# Substitutions in a Minibinder Against an Actinomycete Integrase Protein

The target is an integrase catalytic domain-containing protein from Actinomycetes.

Target sequence, possibly a single domain: MADAPNVVWAIDFQFDSTIDGKAIKIASMIDEHTRVSLLNIVERSITAERLVDELKKVFAAAGGPPKVLRMDNGPEFISQALQQFCDGRFGMSYIPPGTPWNNGHIESFNNRLRKECLNRNHWNTLLEARVVIGDFKAEWRVPVSESTRF

Starting minibinder sequence: MSKKLKMKVTNAEAYTDEKGNLVIYIEYDFNGRRRILEDVFGDASEEEARKEFEDSKKFLKKYMPDNVKIKFVN

Structure prediction before any mutation:
Amino acid sequence: MADAPNVVWAIDFQFDSTIDGKAIKIASMIDEHTRVSLLNIVERSITAERLVDELKKVFAAAGGPPKVLRMDNGPEFISQALQQFCDGRFGMSYIPPGTPWNNGHIESFNNRLRKECLNRNHWNTLLEARVVIGDFKAEWRVPVSESTRF
Amino acid sequence: MSKKLKMKVTNAEAYTDEKGNLVIYIEYDFNGRRRILEDVFGDASEEEARKEFEDSKKFLKKYMPDNVKIKFVN
């Protein structure tokens, strides 16, 4: 499957809210081999344009795109935008939602984010959520080492 | 009650980008680690963006030492 870094990157979406009941949308992406967190979007809404702009930043920081970009779940208009983005650029393939391979590490990541971060917090503001979720994702990338004692 | 984050804002800047979006840029220490975050308020109505911007400033002030202020660039 993903036997090397930068072969498969998986995107998925989650929802939360601030204490006033307004929505928070969270987009996450991991490398399916290293399990490194590559993307953090925390917004009231996520447009296709915003997601593409953030992907371009990740590609630049990583030195290029993956071979395969996969979205496990998400709106059709975002999936269509990712297809168009991948078709014209970078020589990468896009796998849209609708292939229920229930073994991706992104699902495990999302469950951990929910249990250890989202469920333990009550967000007063969007910025608070961005800071705390961002820190959680940053720590996620570090812990491949079993003894990450500073 | 101890909901206060172990966070210290060391620099904060607010500005308008070339598309006219409100932006907050912060440098902060969180749990002993240095972080940078740039928050762009461009995907909402002007009224919603202003509210999020004002709420963000209120949040930041909780973690800013007295000698640190939000700098308005431009």

All structures here, and all verdicts on whether a substitution strengthens, weakens or maintains binding, are computed rather than measured.

## 1. D55T

Binder D55, in the first helix, only grazes T125 in a target loop. What happens when threonine replaces it?

Result: D55T is predicted to diminish binding sharply, so the starting design remains the parent sequence. The candidate cannot be placed reliably on the target. So light a contact hardly explains the loss; the missing charge may matter, or threonine's branched side chain may suit the helix poorly.

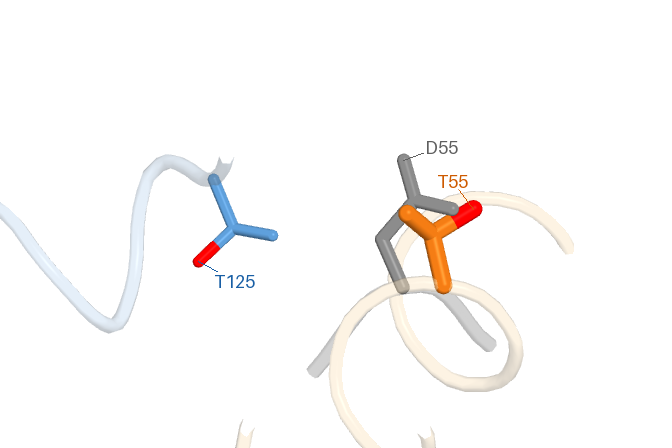
D55T, overlaid on the parent's pose near target T125, with the old side chain gray, the new one orange and target residues blue. Throughout, dashed lines are the polar contacts of just the one model drawn; the text goes by what most predictions agree on, which may be fewer bonds.

## 2. F59Y

One turn along, binder F59 rests against L127 and E128 of a target helix. How does adding a hydroxyl, with F59Y, affect binding?

Result: Predicted binding diminishes greatly, and F59 stays. No dependable bound arrangement emerges. The hydroxyl may crowd the site or become buried without a hydrogen-bond partner.

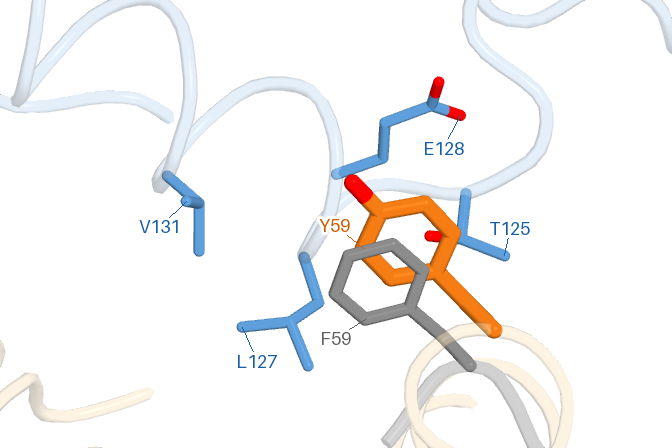
F59Y beside target T125, L127, E128 and V131.

## 3. R35N

On the binder's third strand, R35 forms salt bridges with target D135 and E139. What does the shorter, neutral asparagine do here?

Result: The substitution is predicted to diminish binding and is dropped. The binder's placement becomes uncertain, plausibly because asparagine has neither the charge nor the reach to pair with those acids.

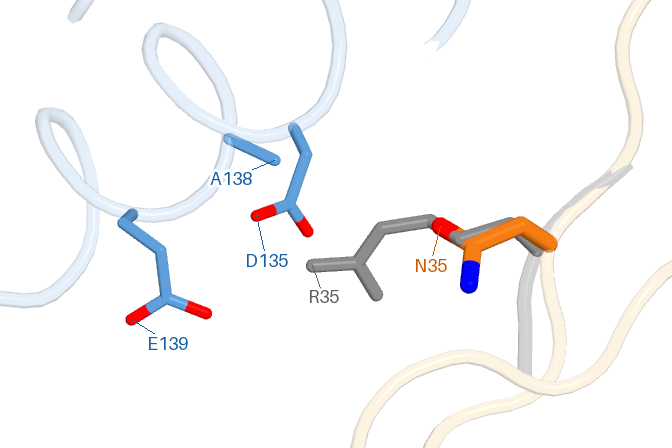
R35N, overlaid on the parent's pose, with target D135, A138 and E139.

## 4. R33L

Binder R33, on the same strand, also bridges to target D135 and E139, and lies against the latter. How does hydrophobic leucine compare?

Result: R33L is predicted to diminish binding severely, leaving the parent sequence in place. The model finds no convincing complex. A likely reason is that leucine offers this acidic patch no countercharge.

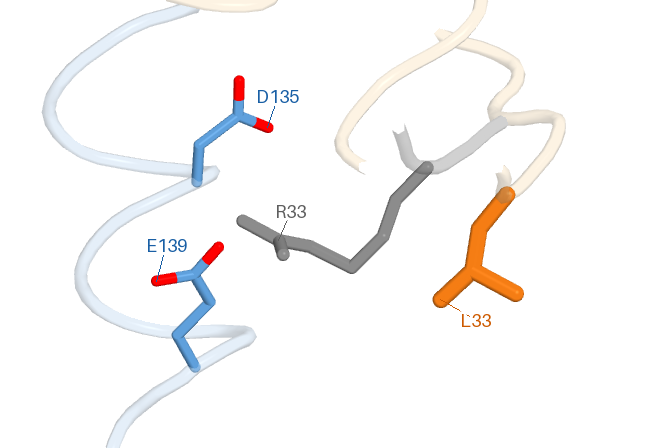
R33L facing target D135 and E139.

## 5. R35A

What if binder R35, with its salt bridges to target D135 and E139, is trimmed to alanine?

Result: Binding is predicted to diminish, and the arginine is kept. A35 makes no lasting contact with the target. Together with R35N, this suggests that the position depends on a long, positive side chain.

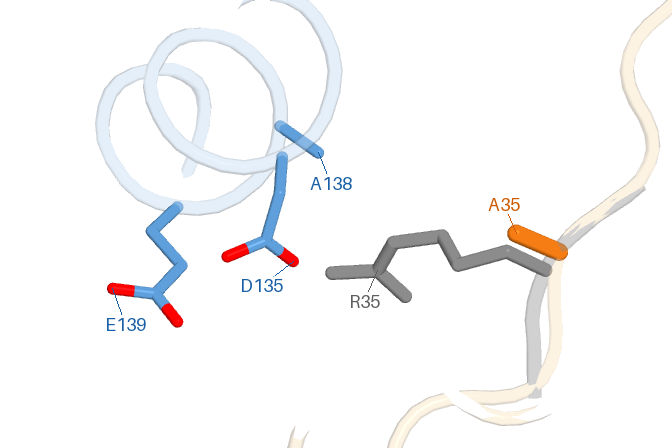
R35A opposite target D135, A138 and E139.

## 6. A44M

Binder A44 sits in a loop and has no consistent contact with the target. What follows from putting the longer methionine there?

Result: A44M is predicted to boost binding greatly, and this candidate becomes the parent sequence. M44 has no consistent target contact either, although binder D39 now leans on target L127. The contacts do not explain a gain this large. Methionine might settle the loop or adjust how the neighboring strand sits.

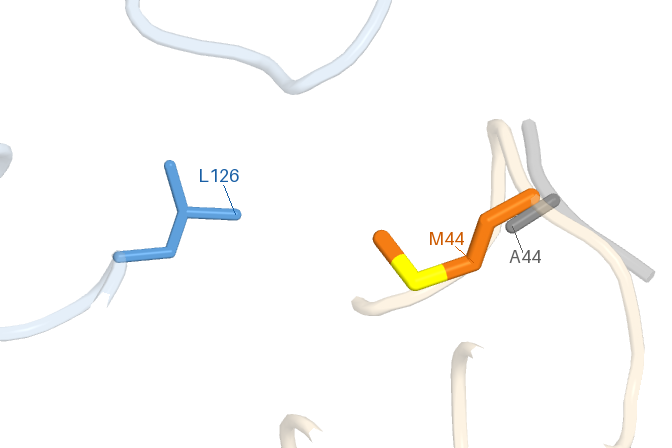
A44M with target L126.

## 7. D39Y

Binder D39, on the third strand, touches target L127 and R130 and forms a salt bridge with R130. What comes of trading its charge for a tyrosine ring?

Result: The trade is predicted to boost binding, so D39Y joins A44M in the parent sequence. Y39 lies against target E43, L126, L127 and R130, and hydrogen-bonds to E43 and the backbone of V42. Binder L37 also gains contact with target R130. A broad ring with a polar tip appears to be worth more here than the salt bridge.

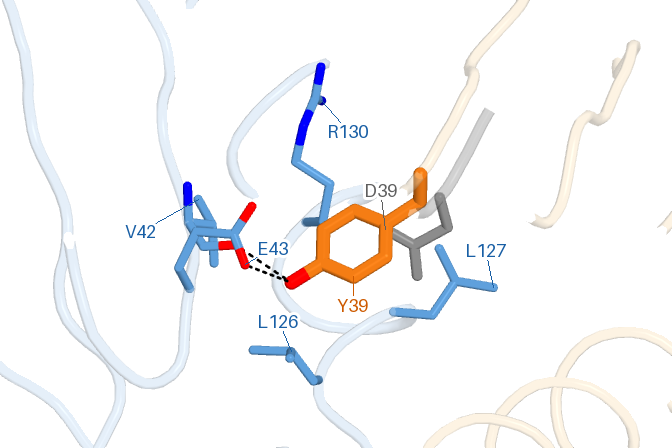
D39Y among target V42, E43, L126, L127 and R130.

## 8. E52Y

In the binder's first helix, E52 forms salt bridges with target K22 and R44. How does replacing this acid with tyrosine turn out?

Result: Predicted binding diminishes steeply, and E52 is retained. The candidate has no trustworthy position on the target. Unlike position 39, this site seems to need its negative charge, which complements the basic residues opposite.

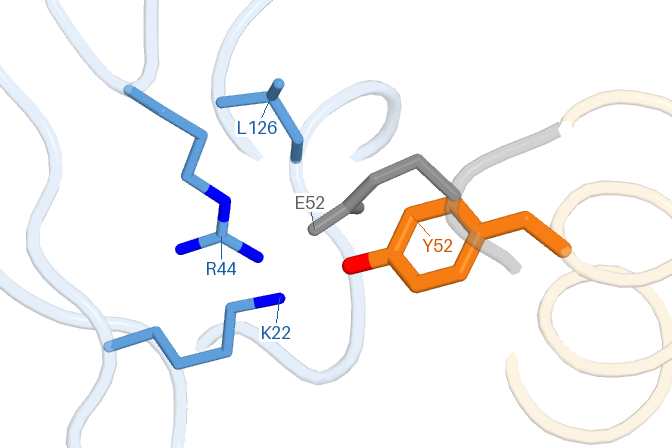
E52Y, overlaid on the parent's pose, with target K22, R44 and L126.

## 9. K62R

Farther along that helix, binder K62 just brushes target N124. Does it matter whether lysine or arginine carries the charge?

Result: K62R is predicted to leave binding about the same and is not adopted. R62 likewise only skims target N124, so its larger charged group apparently finds nothing more to engage.

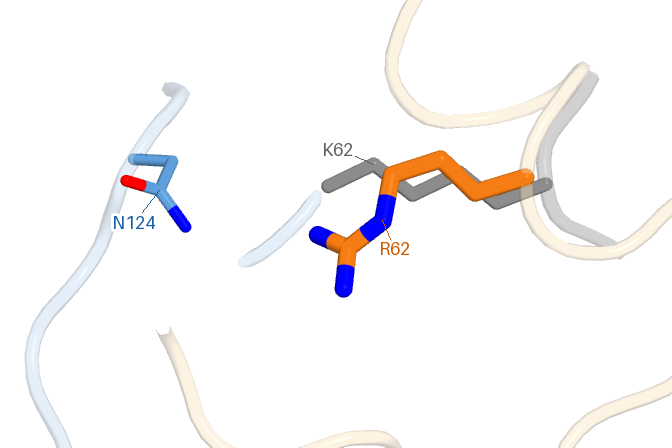
K62R near target N124.

## 10. R33K

Binder R33 pairs with target D135 and E139. What is the effect of lysine, which is also positive but shorter?

Result: Predicted binding holds roughly steady, and the parent sequence keeps R33. K33 loses the salt bridges and makes only glancing contact with target E139. Set beside R33L, this suggests that positive charge near the acidic patch matters more than exact pairing.

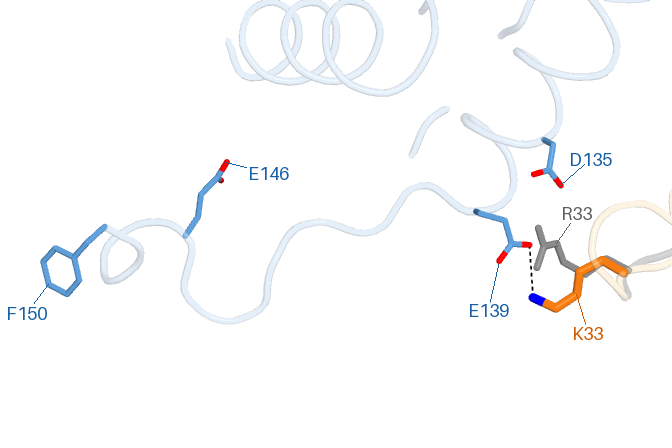
R33K with target D135, E139, E146 and F150.

## 11. K6E

Binder K6 lies in a loop, without a regular partner on the target. What does reversing its charge with glutamate do?

Result: The reversal is predicted to diminish binding and is discarded. E6 has no regular partner either, while binder L37 picks up contact with target V131. These contacts leave the loss unexplained; a longer-range electrostatic effect is one possibility.

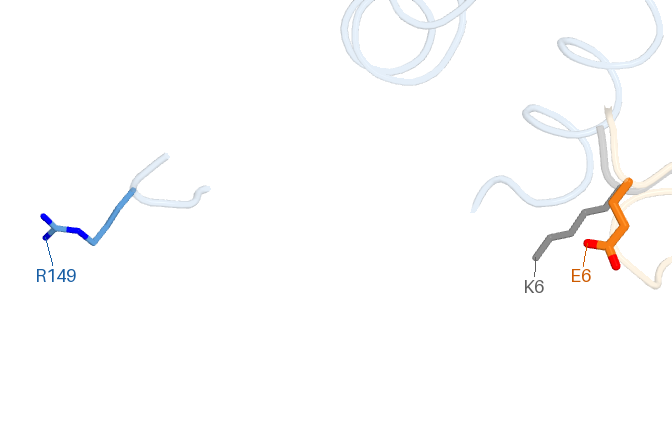
K6E with target R149.

## 12. S56D

The small S56, in the binder's first helix, sits against target L127. How does aspartate fare in its place?

Result: S56D is predicted to diminish binding, so serine stays. D56 still touches target L127 and hydrogen-bonds to its backbone, and binder L37 now reaches L127 too. However, binder Y39 loses its contact with L127 and its hydrogen bond to the target V42 backbone. The new bond probably fails to repay that disturbance, or the cost of putting a charge beside leucine.

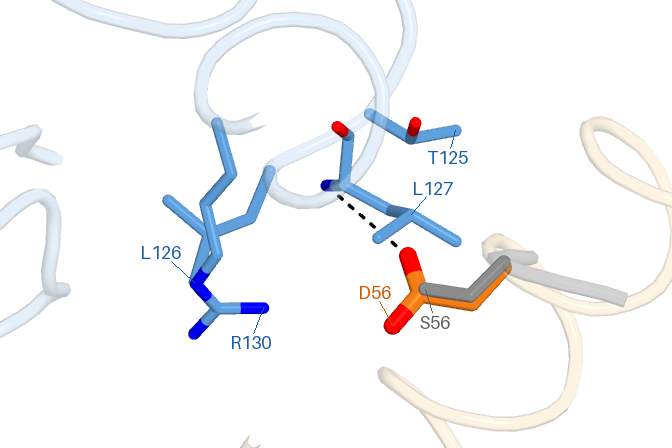
S56D beside target T125, L126, L127 and R130.

## 13. D43E

From a binder loop, D43 lightly touches target S45 and T47. What changes when glutamate lengthens it by one carbon?

Result: Little change in binding is predicted, and the substitution is not carried forward. The new glutamate meets target E43, T47 and R50, hydrogen-bonds to T47 and makes a backbone hydrogen bond with S45. Extra contacts need not bring a gain, perhaps because these polar groups are equally well served by water.

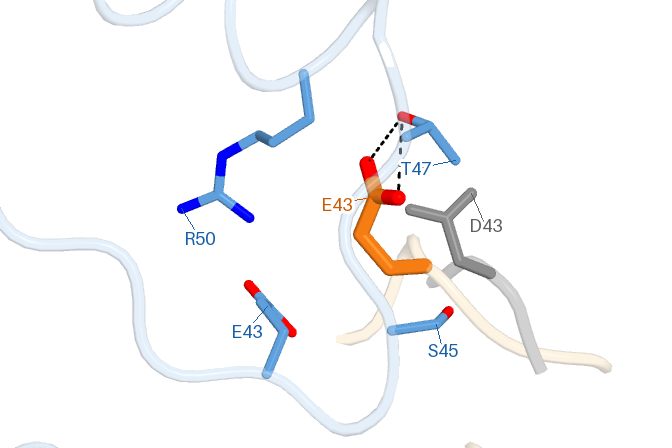
Binder D43E with target E43, S45, T47 and R50.

## 14. E52L

What happens if binder E52, the partner of target K22 and R44, becomes leucine, an uncharged residue well suited to helices?

Result: E52L is predicted to diminish binding drastically and is set aside. No reliable docking is found. Since tyrosine and leucine differ in shape yet share this outcome, the lost carboxylate is the likeliest cause.

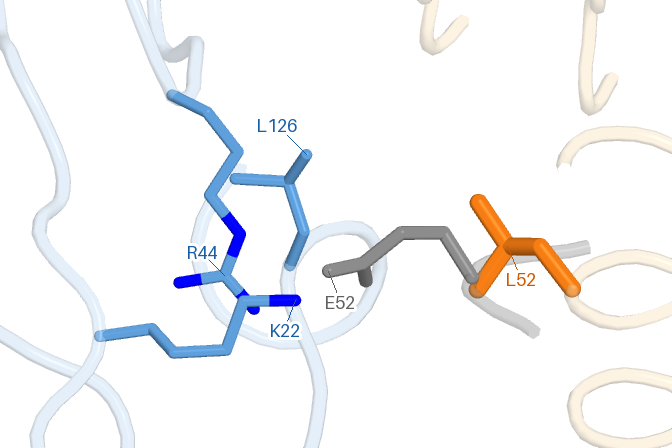
E52L, overlaid on the parent's pose, with target K22, R44 and L126.

## 15. F59L

Binder F59 presses against target L127 and E128. How does leucine, still hydrophobic but without a ring, serve there?

Result: Binding is predicted to diminish by a wide margin, and phenylalanine remains. The complex is too uncertain for its contacts to be read. With F59Y, this points to a site that fits a plain aromatic ring closely.

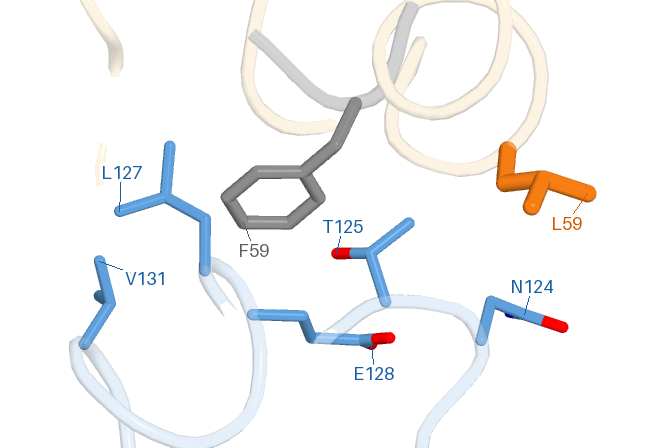
F59L, overlaid on the parent's pose, with target N124, T125, L127, E128 and V131.

## 16. K19Y

Binder K19, in a loop, makes faint contact with target E49. What does tyrosine do in this spot?

Result: The candidate is predicted to bind about as well as the parent sequence, which stands. Y19 has no persistent target contact, suggesting that the lysine's approach to the acid contributes little.

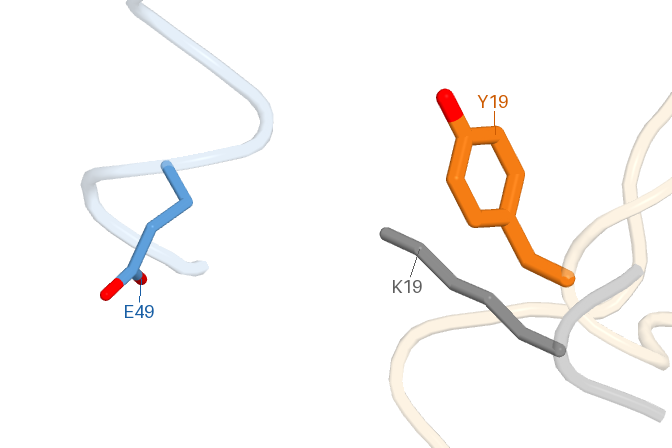
K19Y near target E49.

## 17. L37I

On the binder's third strand, L37 rests on target R130. Isoleucine has the same atoms but branches nearer the backbone. Does that make a difference?

Result: L37I is predicted to diminish binding and is not kept. I37 no longer holds contact with the target, and binder Y39 loses its hydrogen bond to the target V42 backbone. Leucine's shape may both reach R130 and help position the tyrosine.

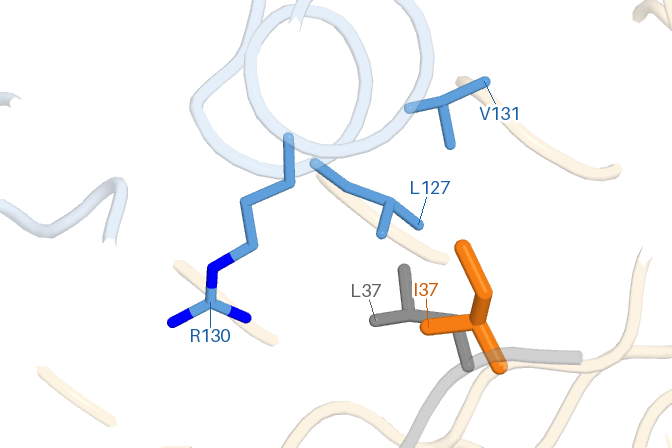
L37I with target L127, R130 and V131.

## 18. K6Q

Binder loop residue K6 has no settled contact with the target. What happens when it becomes neutral glutamine?

Result: Predicted binding is essentially unchanged, and K6 stays. Q6 also lacks a settled contact. The K6E loss therefore seems to come from adding negative charge rather than removing positive charge.

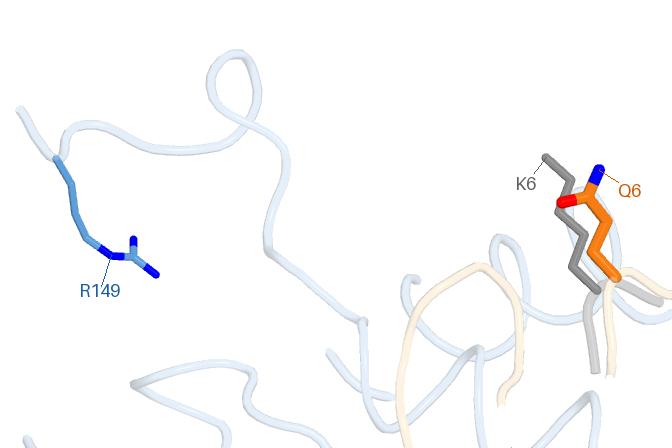
K6Q with target R149.

## The final design and what the target favors

The best design overall carries A44M and D39Y. Together they are predicted to boost binding greatly over the start, and the interface is modelled with confidence.

Final sequence: MSKKLKMKVTNAEAYTDEKGNLVIYIEYDFNGRRRILEYVFGDMSEEEARKEFEDSKKFLKKYMPDNVKIKFVN

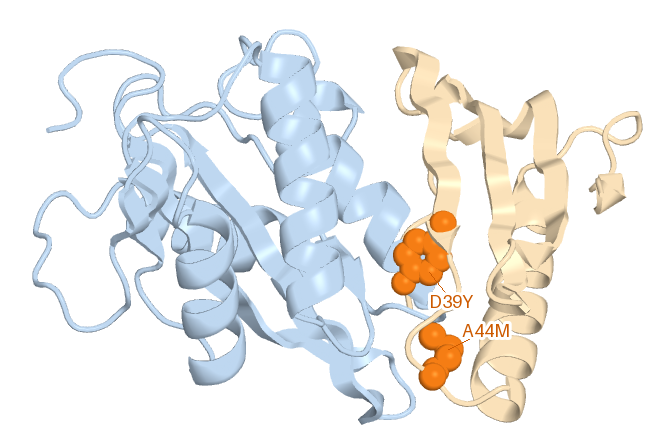
The final complex, with the target pale blue, the binder pale orange and the side chains from A44M and D39Y as orange spheres.

The predictions favor a binder that covers the nonpolar face of the target helix bearing L127, V131 and V132. Binder L5, M7, Y28 and F30 cover the valines, though no substitution probes them, while S56, F59 and L60 gather around the leucine. Position 59 prefers phenylalanine to tyrosine or leucine. Tyrosine at 39 extends the packing and hydrogen-bonds to target V42 and E43, with leucine at 37 beside it on target R130. Methionine is favored at binder position 44, for reasons the contacts do not reveal.

Around this core, the predictions favor complementary charge: arginine or lysine at 33 and arginine at 35 toward target D135 and E139, and glutamate at 52 toward target K22 and R44. They disfavor neutral residues at those sites, acids at binder positions 6 and 56, threonine in place of D55, and substitutions that pull Y39 away from the target backbone. Binder positions 19, 43 and 62 tolerate the substitutions tried, with no clear gain.